Point mutations in a minibinder designed against a spore coat protein U domain

The target was a spore coat protein U domain-containing protein from Ramlibacter sp.

Target sequence: MTRLKFTRIASVAAAAALACSFASADTGSMAVSANVVGTCKLVSVPPLPFGTLDQVIAPAVDPTAVNVTYRCTKNTAPATFTVGASNTGTFIGLLANITTPGDTIAYTITWTAPTTGGSGLGTGITAVNVPLSGHMLGASYQNVTAGSYAQAVAVVITP

Starting binder, 65 residues: NPPPPPSIDAAKLTEEEKAAFEKILESDKASAFSKEFGSKGRGLSNEEQLELFKELLKKYEKLLQ

Predicted starting complex, target first:
């Protein structure tokens, strides 16, 4: 009487083989990230011309308002909007005679500080208007020398 | 090429200083005021330009009596 081998292990191995066929994948997780920084860009900074001044009549001059335009990142509003030395809505400037240096002409620029959040920086996005209004009194220019008068005024926007 | 003309943030003026400025600009002293500010204020800092502007407001307001 020698050994009989018992082979009932096959049924358990078959059940385990069916379970293993669903667990053959090895998977990992890759962290993917990006960062978008809120920004603002000036789109248009047009000239503000006072035009030809009539010293005989010397009227006050209020040119048609000009629109400085900007875009910002979606839902980013400008933190500051600066014209020359001012971020508060009134800038007092001096036009210099660039033909014959000496005389200057005082003027003001007024605006409302922009608070409108952007809609994106794409070229198809409608830029936000910031109307700038100039004002010059007749007495400021009535007694100045002839020539072309100019001032370069920086416009700066920050998010 | 000369430095750019000086400029002022009007919010840094008192109401009395704004009124003085408007009075001077409505007078025959307007050109003299802006010429003196323009010549002396070139190359100064914004703070120094403001101090000068206020000094000139006092000077020219006296000249109007």
């Amino acid at each position: 009487m020698t050994r009989l081998k018992f082979t009932r292990i096959a049924s358990v191995a078959a059940a385990a083989a069916l379970a293993c066929s669903f667990a053959s994948a090895d998977t990992g997780s890759m962290a993917v990230s990006a960062n978008v920084v809120g920004t603002c860009k000036l789109v248009s900074v047009p000239p503000l011309p006072f035009g030809t001044l009539d010293q005989v009549i010397a009227p006050a001059v209020d040119p048609t308002a000009v629109n400085v335009t900007y875009r910002c990142t979606k839902n980013t509003a400008p933190a500051t909007f600066t014209v020359g030395a001012s971020n508060t809505g009134t800038f007092i400037g001096l036009l210099a005679n660039i033909t014959t240096p000496g005389d200057t002409i005082a003027y003001t620029i007024t605006w409302t500080a922009p608070t409108t959040g952007g809609s994106g920086l794409g070229t198809g996005i409608t830029a936000v208007n910031v109307p700038l209004s100039g004002h010059m009194l007749g007495a400021s220019y009535q007694n100045v020398t002839a020539g072309s008068y100019a001032q370069a005024v920086a416009v700066v926007i920050t998010p | 090429n000369p430095p750019p003309p000086p400029s002022i943030d009007a919010a840094k003026l008192t109401e009395e200083e704004k009124a003085a400025f408007e009075k001077i600009l409505e007078s025959d002293k307007a050109s003299a005021f802006s010429k003196e500010f323009g010549s002396k204020g070139r190359g100064l800092s914004n703070e120094e330009q403001l101090e000068l502007f206020k000094e000139l407001l006092k000077k020219y307001e006296k000249l109007l009596q």

All structures and binding changes described here are predictions of a computational model, not experimental observations.

The first step introduced A30S into the starting binder, which served as the initial reference, and the predicted effect was negative. In the binder's second helix, A30 lay against target A139. Serine kept that contact, but binder S34 lost a hydrogen bond to target T104. A hydroxyl group may be a poor match for the methyl group of A139, and serine is also less favorable than alanine in a helix.

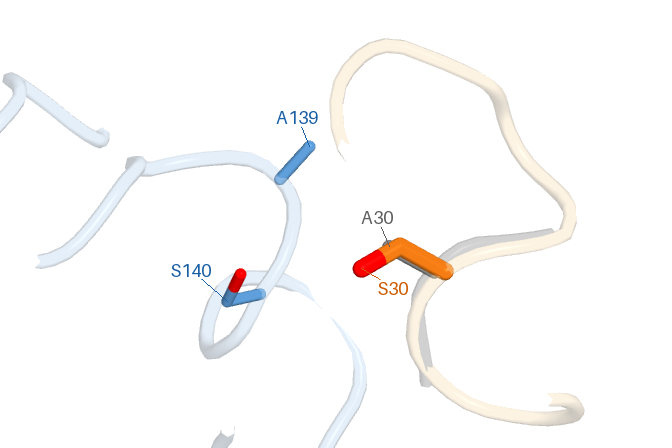
Binder mutation A30S near target A139 and S140, with the old side chain in gray, the new one in orange and target residues in blue. Only one of the repeated predictions is pictured each time, with dashes for its possible hydrogen bonds; the text goes by what most predictions agree on, which may be fewer bonds.

In the second step, P6R was predicted to be strongly deleterious. P6, in the binder's N-terminal loop, had rested on L94 in a target strand, and the arginine variant could not be placed reliably on the target. Proline offers a compact nonpolar ring and stiffens the backbone, and a flexible, charged side chain probably supplied neither benefit.

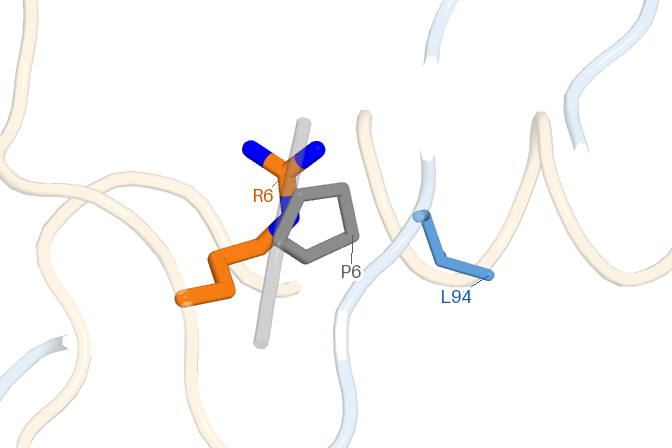
P6R in the binder, shown with target L94.

E26R, in the binder's first helix, was predicted to be neutral and was not retained. The glutamate had only grazed target L137 and A139, whereas arginine made fuller contact with L137. That a charge reversal mattered so little suggested a peripheral position with no particular charge preference.

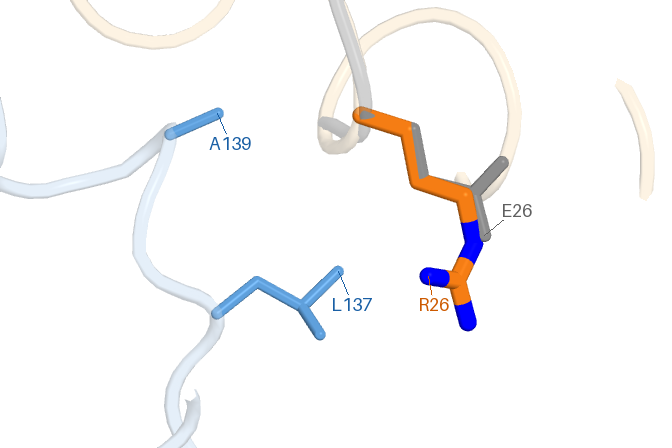
E26R in the binder, shown with target L137 and A139.

With F21L, the binder was predicted to bind more weakly. From the first helix, F21 reached I92 on a target strand, but the smaller leucine scarcely met it. Binder K35 gained a backbone hydrogen bond to target T104, which evidently did not compensate. The large nonpolar face of phenylalanine appeared important for covering I92.

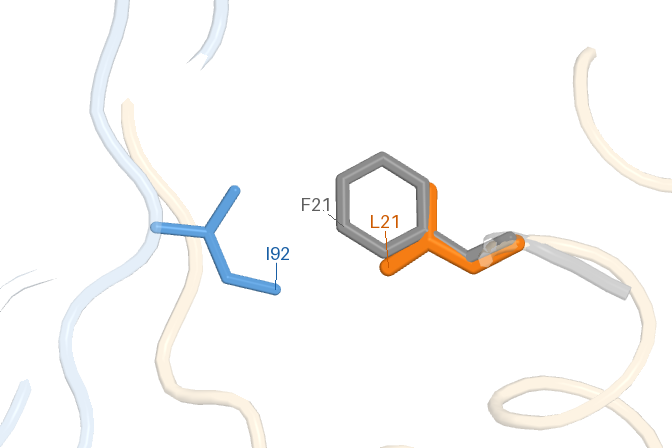
F21L in the binder, shown with target I92.

The next step, S7Q, was expected to enhance affinity greatly. In the binder's N-terminal loop, serine had contacted target F91. Glutamine kept this contact, extended to G84 in a target loop and formed a hydrogen bond with the backbone of A85. Its extra length probably brought a polar group within reach of backbone that serine could not engage. Although binder S34 lost some of its hydrogen bonding to target T104, the S7Q design became the reference.

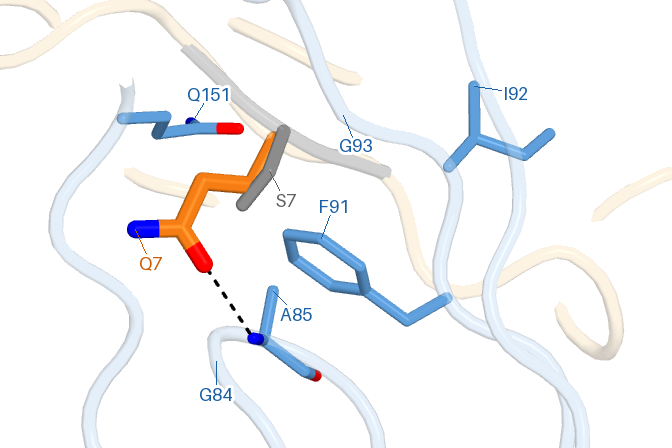
S7Q in the binder, shown with target G84, A85, F91, I92, G93 and Q151.

Q7R and S31Y were then introduced together, and the variant was predicted to bind far worse, with no dependable bound arrangement. The first mutation replaced the glutamine that engaged target G84, A85 and F91. The second put a bulky ring in the second helix, where serine had lightly brushed target A139, S140, N143 and V144. Either could have disrupted the fit, and their effects could not be separated.

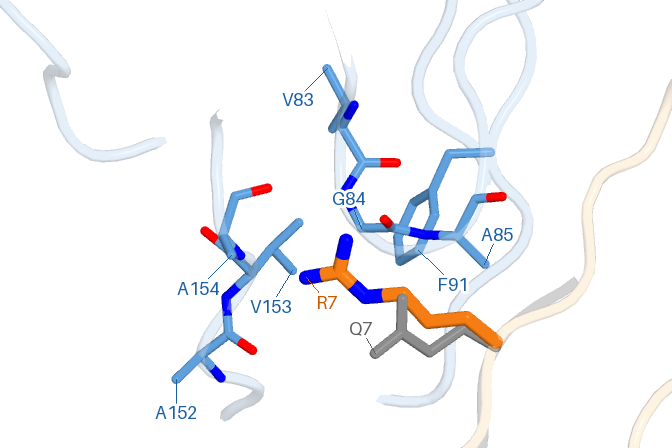
Q7R, with the variant superimposed on the earlier design's pose, near target V83, G84, A85, F91, A152, V153 and A154.

For F21H, the predicted effect was strongly negative. Histidine still lay against target I92, so the contacts alone did not explain the loss. Its ring is smaller and much more polar than that of phenylalanine and may be costly to bury beside isoleucine. Taken with F21L, this suggested that the position needed both size and hydrophobicity.

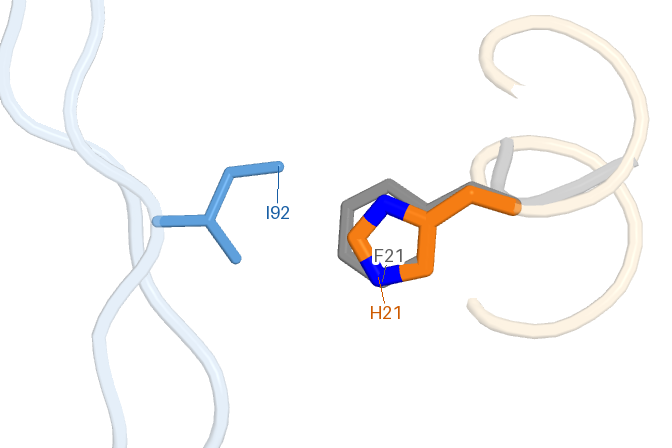
F21H in the binder, shown with target I92.

A30Q was expected to reduce affinity sharply. The close contact between binder A30 and target A139 gave way to a complex that could not be modelled with confidence. Glutamine is polar, like the serine tried earlier, and considerably longer. Both results were consistent with a snug site suited to a small nonpolar residue.

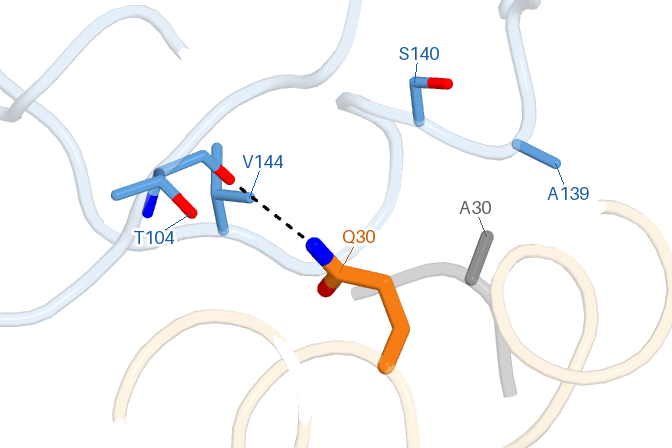
A30Q in the binder, shown with target T104, A139, S140 and V144.

The E26L variant was predicted to bind worse. Leucine settled against target L137, which glutamate had hardly reached, and binder S34 regained a hydrogen bond to the backbone of target T104. However, neighboring binder residue L25 lost its contact with target A106. Because arginine had also contacted L137 without benefit, that contact seemed to be worth little, and the disturbance of L25 may explain the loss.

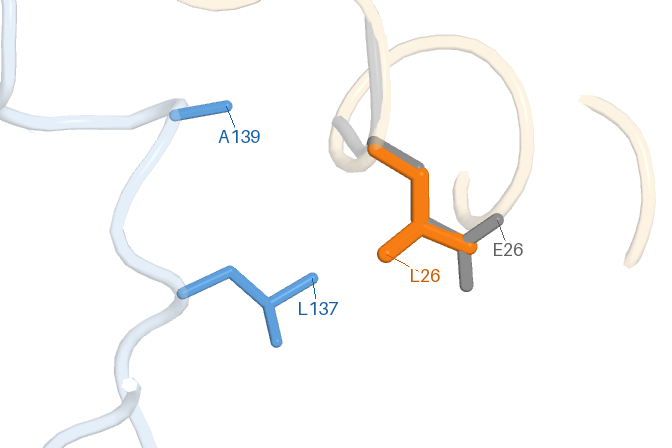
E26L in the binder, shown with target L137 and A139.

L25F, also in the first helix, was predicted to be deleterious. Phenylalanine preserved the leucine's contact with A106 on a target strand and added one with target S140. No lost interaction accounted for the result, although the rigid ring may have fitted this space less comfortably than leucine.

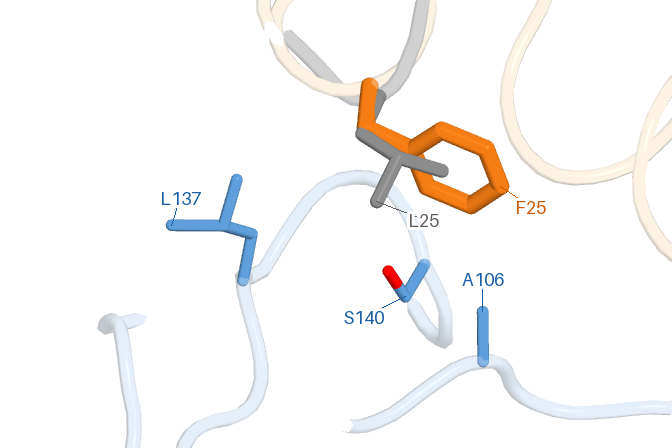
L25F in the binder, shown with target A106, L137 and S140.

The following step combined A11S with A30K and was expected to reduce affinity severely. Binder A11, in the N-terminal loop, had rested on target T88, and A30 on target A139. With both alanines replaced, no reliable binding mode emerged. A long, charged lysine would be in keeping with the earlier losses at position 30, but a contribution from A11S could not be excluded.

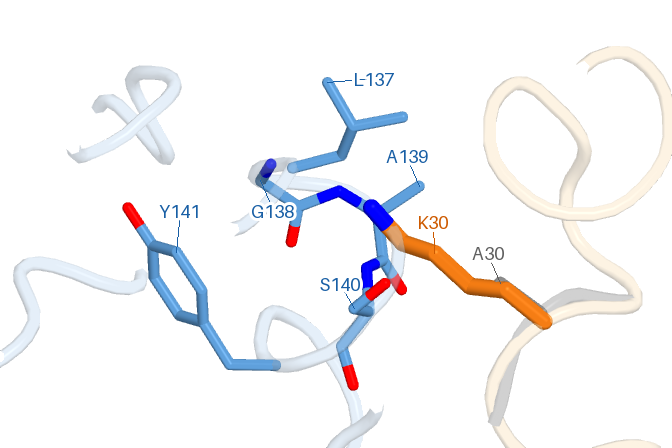
A30K, with the variant superimposed on the earlier design's pose, near target L137, G138, A139, S140 and Y141.

A11L on its own had a strongly negative predicted effect, and the binder's placement was again uncertain. Leucine is nonpolar like alanine but needs much more room. The target loop carrying T88 probably lay too close to accommodate it.

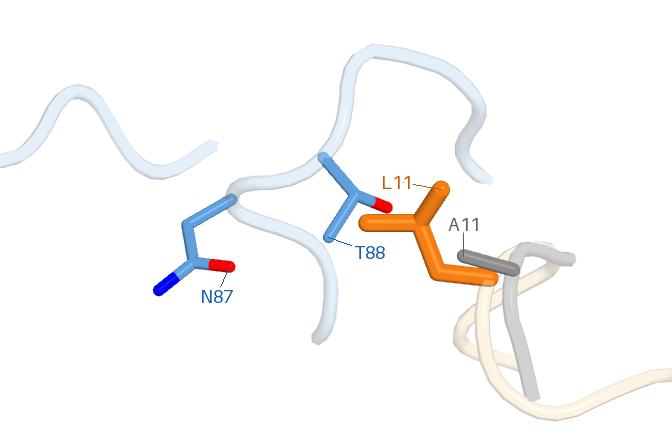
A11L, with the variant superimposed on the earlier design's pose, near target N87 and T88.

S31R left predicted binding essentially unchanged and was not carried forward. Where serine had made only glancing contacts, arginine formed a salt bridge with target D103, hydrogen-bonded to the backbone of N143 and lay against N143 and V144. At the same time, binder K35 lost its own salt bridge with D103. The target's aspartate appeared to have exchanged one partner for another, which may explain the absence of a net gain.

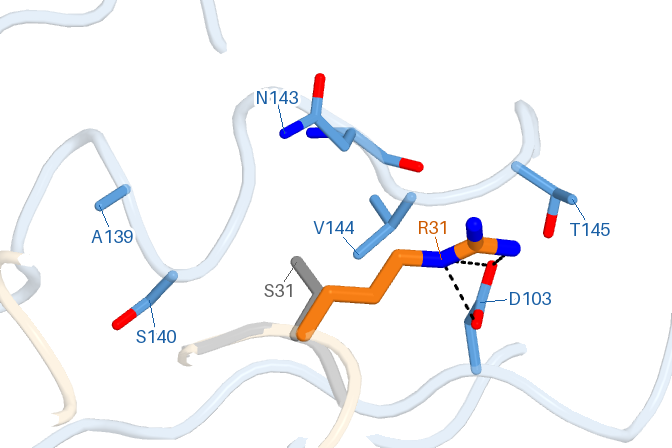
S31R in the binder, shown with target D103, A139, S140, N143, V144 and T145.

With A10I, the binder was predicted to bind far more weakly and had no well-defined position on the target. In the N-terminal loop, A10 had made a backbone-to-backbone hydrogen bond with target T90 while fitting against T90 and I92. Such a bond holds the two chains close together, and a branched isoleucine probably could not fit between them.

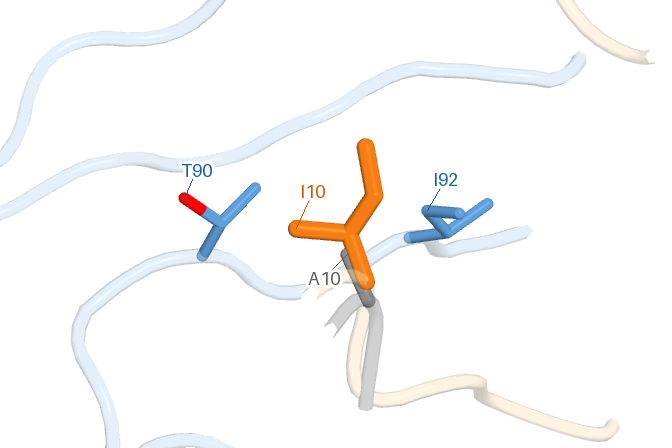
A10I in the binder, shown with target T90 and I92.

E61D was predicted to be neutral, so the reference stayed the same. Neither residue at this position in the binder's third helix made a lasting contact with the target, and the mutation shortened the side chain without altering its charge.

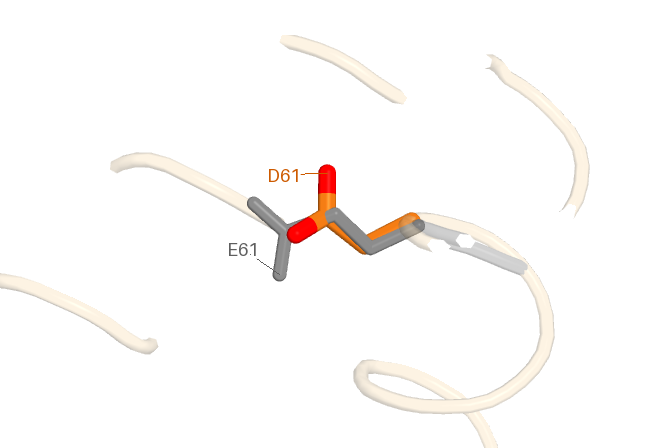
E61D in the binder, with no target residue close enough to be drawn.

A10S was predicted to be highly deleterious. Serine retained the backbone hydrogen bond to target T90 and the contacts with T90 and I92. Binder L25 also gained contact with target L137, and S34 recovered hydrogen bonds to target T104, so the contacts did not explain the outcome. One possibility is that the hydroxyl was buried beside I92 without a partner. Together with A10I, this pointed to a need for a side chain that was both small and nonpolar.

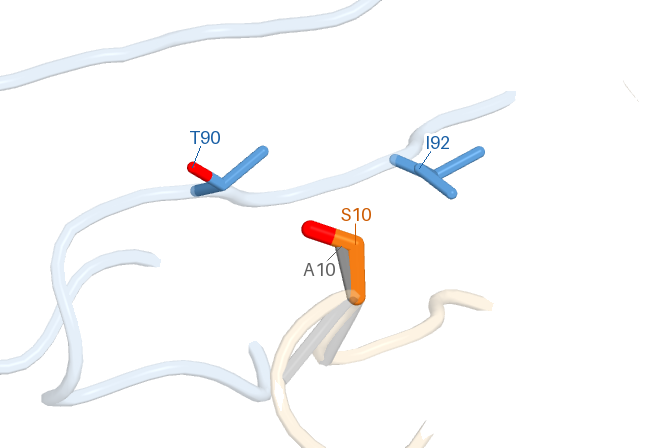
A10S in the binder, shown with target T90 and I92.

For I8L, the predicted effect was positive. Like isoleucine, leucine at this position in the N-terminal loop formed a backbone-to-backbone hydrogen bond with target I92 and lay against that residue. The one new contact was between adjacent binder residue D9 and target T88. Moving the side-chain branch farther from the backbone may have let the loop seat more closely. This design, carrying S7Q and I8L, became the reference.

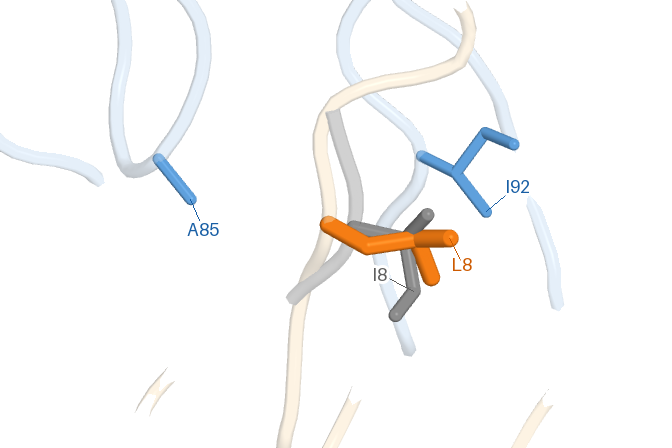
I8L in the binder, shown with target A85 and I92.

The variant that added K35N and N46H was predicted to bind more tightly. In the second helix, K35 had contacted target G102 and formed a salt bridge with D103. Asparagine instead hydrogen-bonded to D103 and T104, with the backbones of both position 35 and T104 taking part. In the third helix, H46 rested on target A85, which N46 had only skimmed. Binder S34 also regained hydrogen bonds to target T104, and F53 came into contact with target I92. A short amide able to donate and accept hydrogen bonds plausibly suited the polar D103 and T104, but neither mutation was tested alone, so the gain could be assigned only to the pair. Both were kept in the new reference.

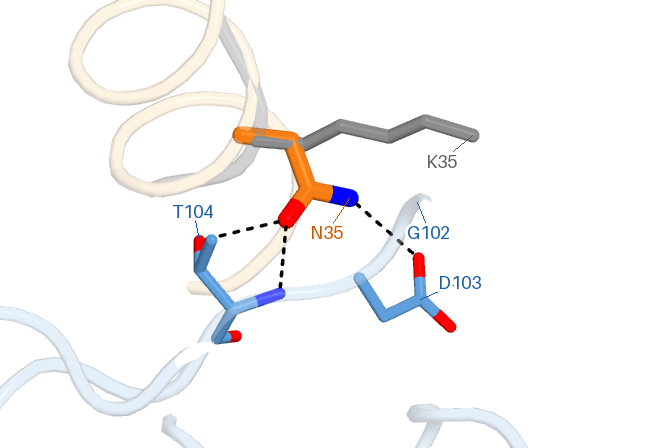
K35N in the binder, shown with target G102, D103 and T104.

Finally, R42Y was predicted to bind much worse, and no credible bound pose was obtained. R42, in the loop between the binder's second and third helices, had made only marginal contact with target A96. So slight a contact did not explain the loss, and the arginine may instead have supported the binder's own structure.

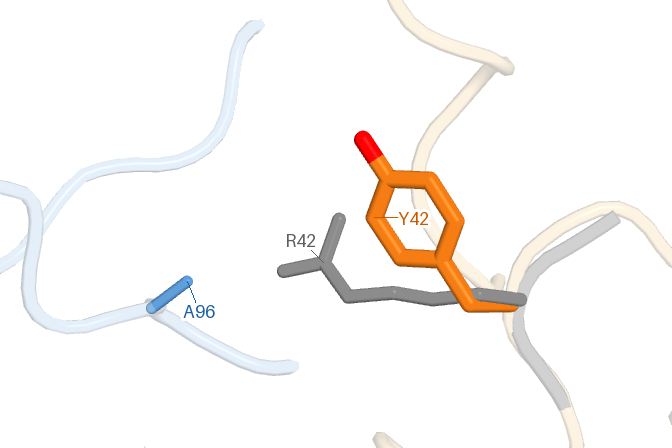
R42Y, with the variant superimposed on the earlier design's pose, near target A96.

The best design therefore carried S7Q, I8L, K35N and N46H. It was predicted to bind far better than the starting binder, and its interface was modelled with confidence.

Final binder: NPPPPPQLDAAKLTEEEKAAFEKILESDKASAFSNEFGSKGRGLSHEEQLELFKELLKKYEKLLQ

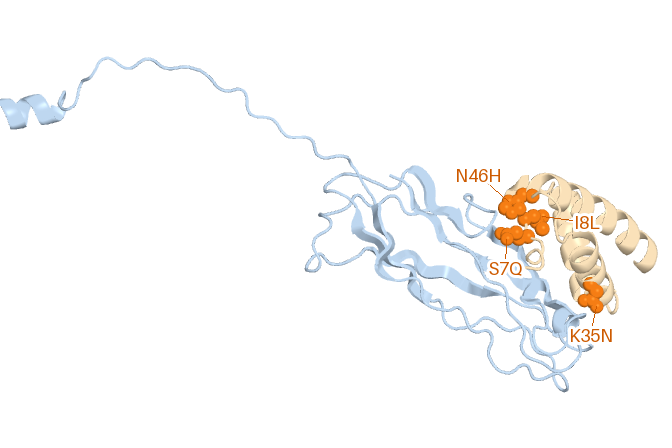
The final complex, with the target in pale blue, the binder in pale orange and the side chains that differ from the start as orange spheres.

Overall, the predictions favored a binder whose N-terminal loop ran along the target strand from T90 to L94, with the backbones of binder positions 8 and 10 hydrogen-bonded to target I92 and T90. In this loop they favored proline at position 6 against target L94, glutamine at 7 to reach the backbone of target A85, and leucine over isoleucine at 8. Alanine was preferred at 10 and 11, while binder D9 supplied hydrogen bonds to target S86 and T88. From the helices, the favored residues were a large nonpolar phenylalanine at 21 over target I92, leucine at 25 against target A106 and alanine at 30 against target A139. The polar target residues D103 and T104 were met by the short hydrogen-bonding side chains of binder S34 and N35, although N35 was supported only in combination with H46.

The predictions argued against added bulk at binder positions 10, 11, 25 and 30, polar replacements at 10, 21 and 30, a smaller side chain at 21, arginine at 6 and tyrosine at 42. Extra contacts from the peripheral positions 26 and 31 brought no predicted benefit, and in two of those three single mutations they came at the cost of an existing interaction.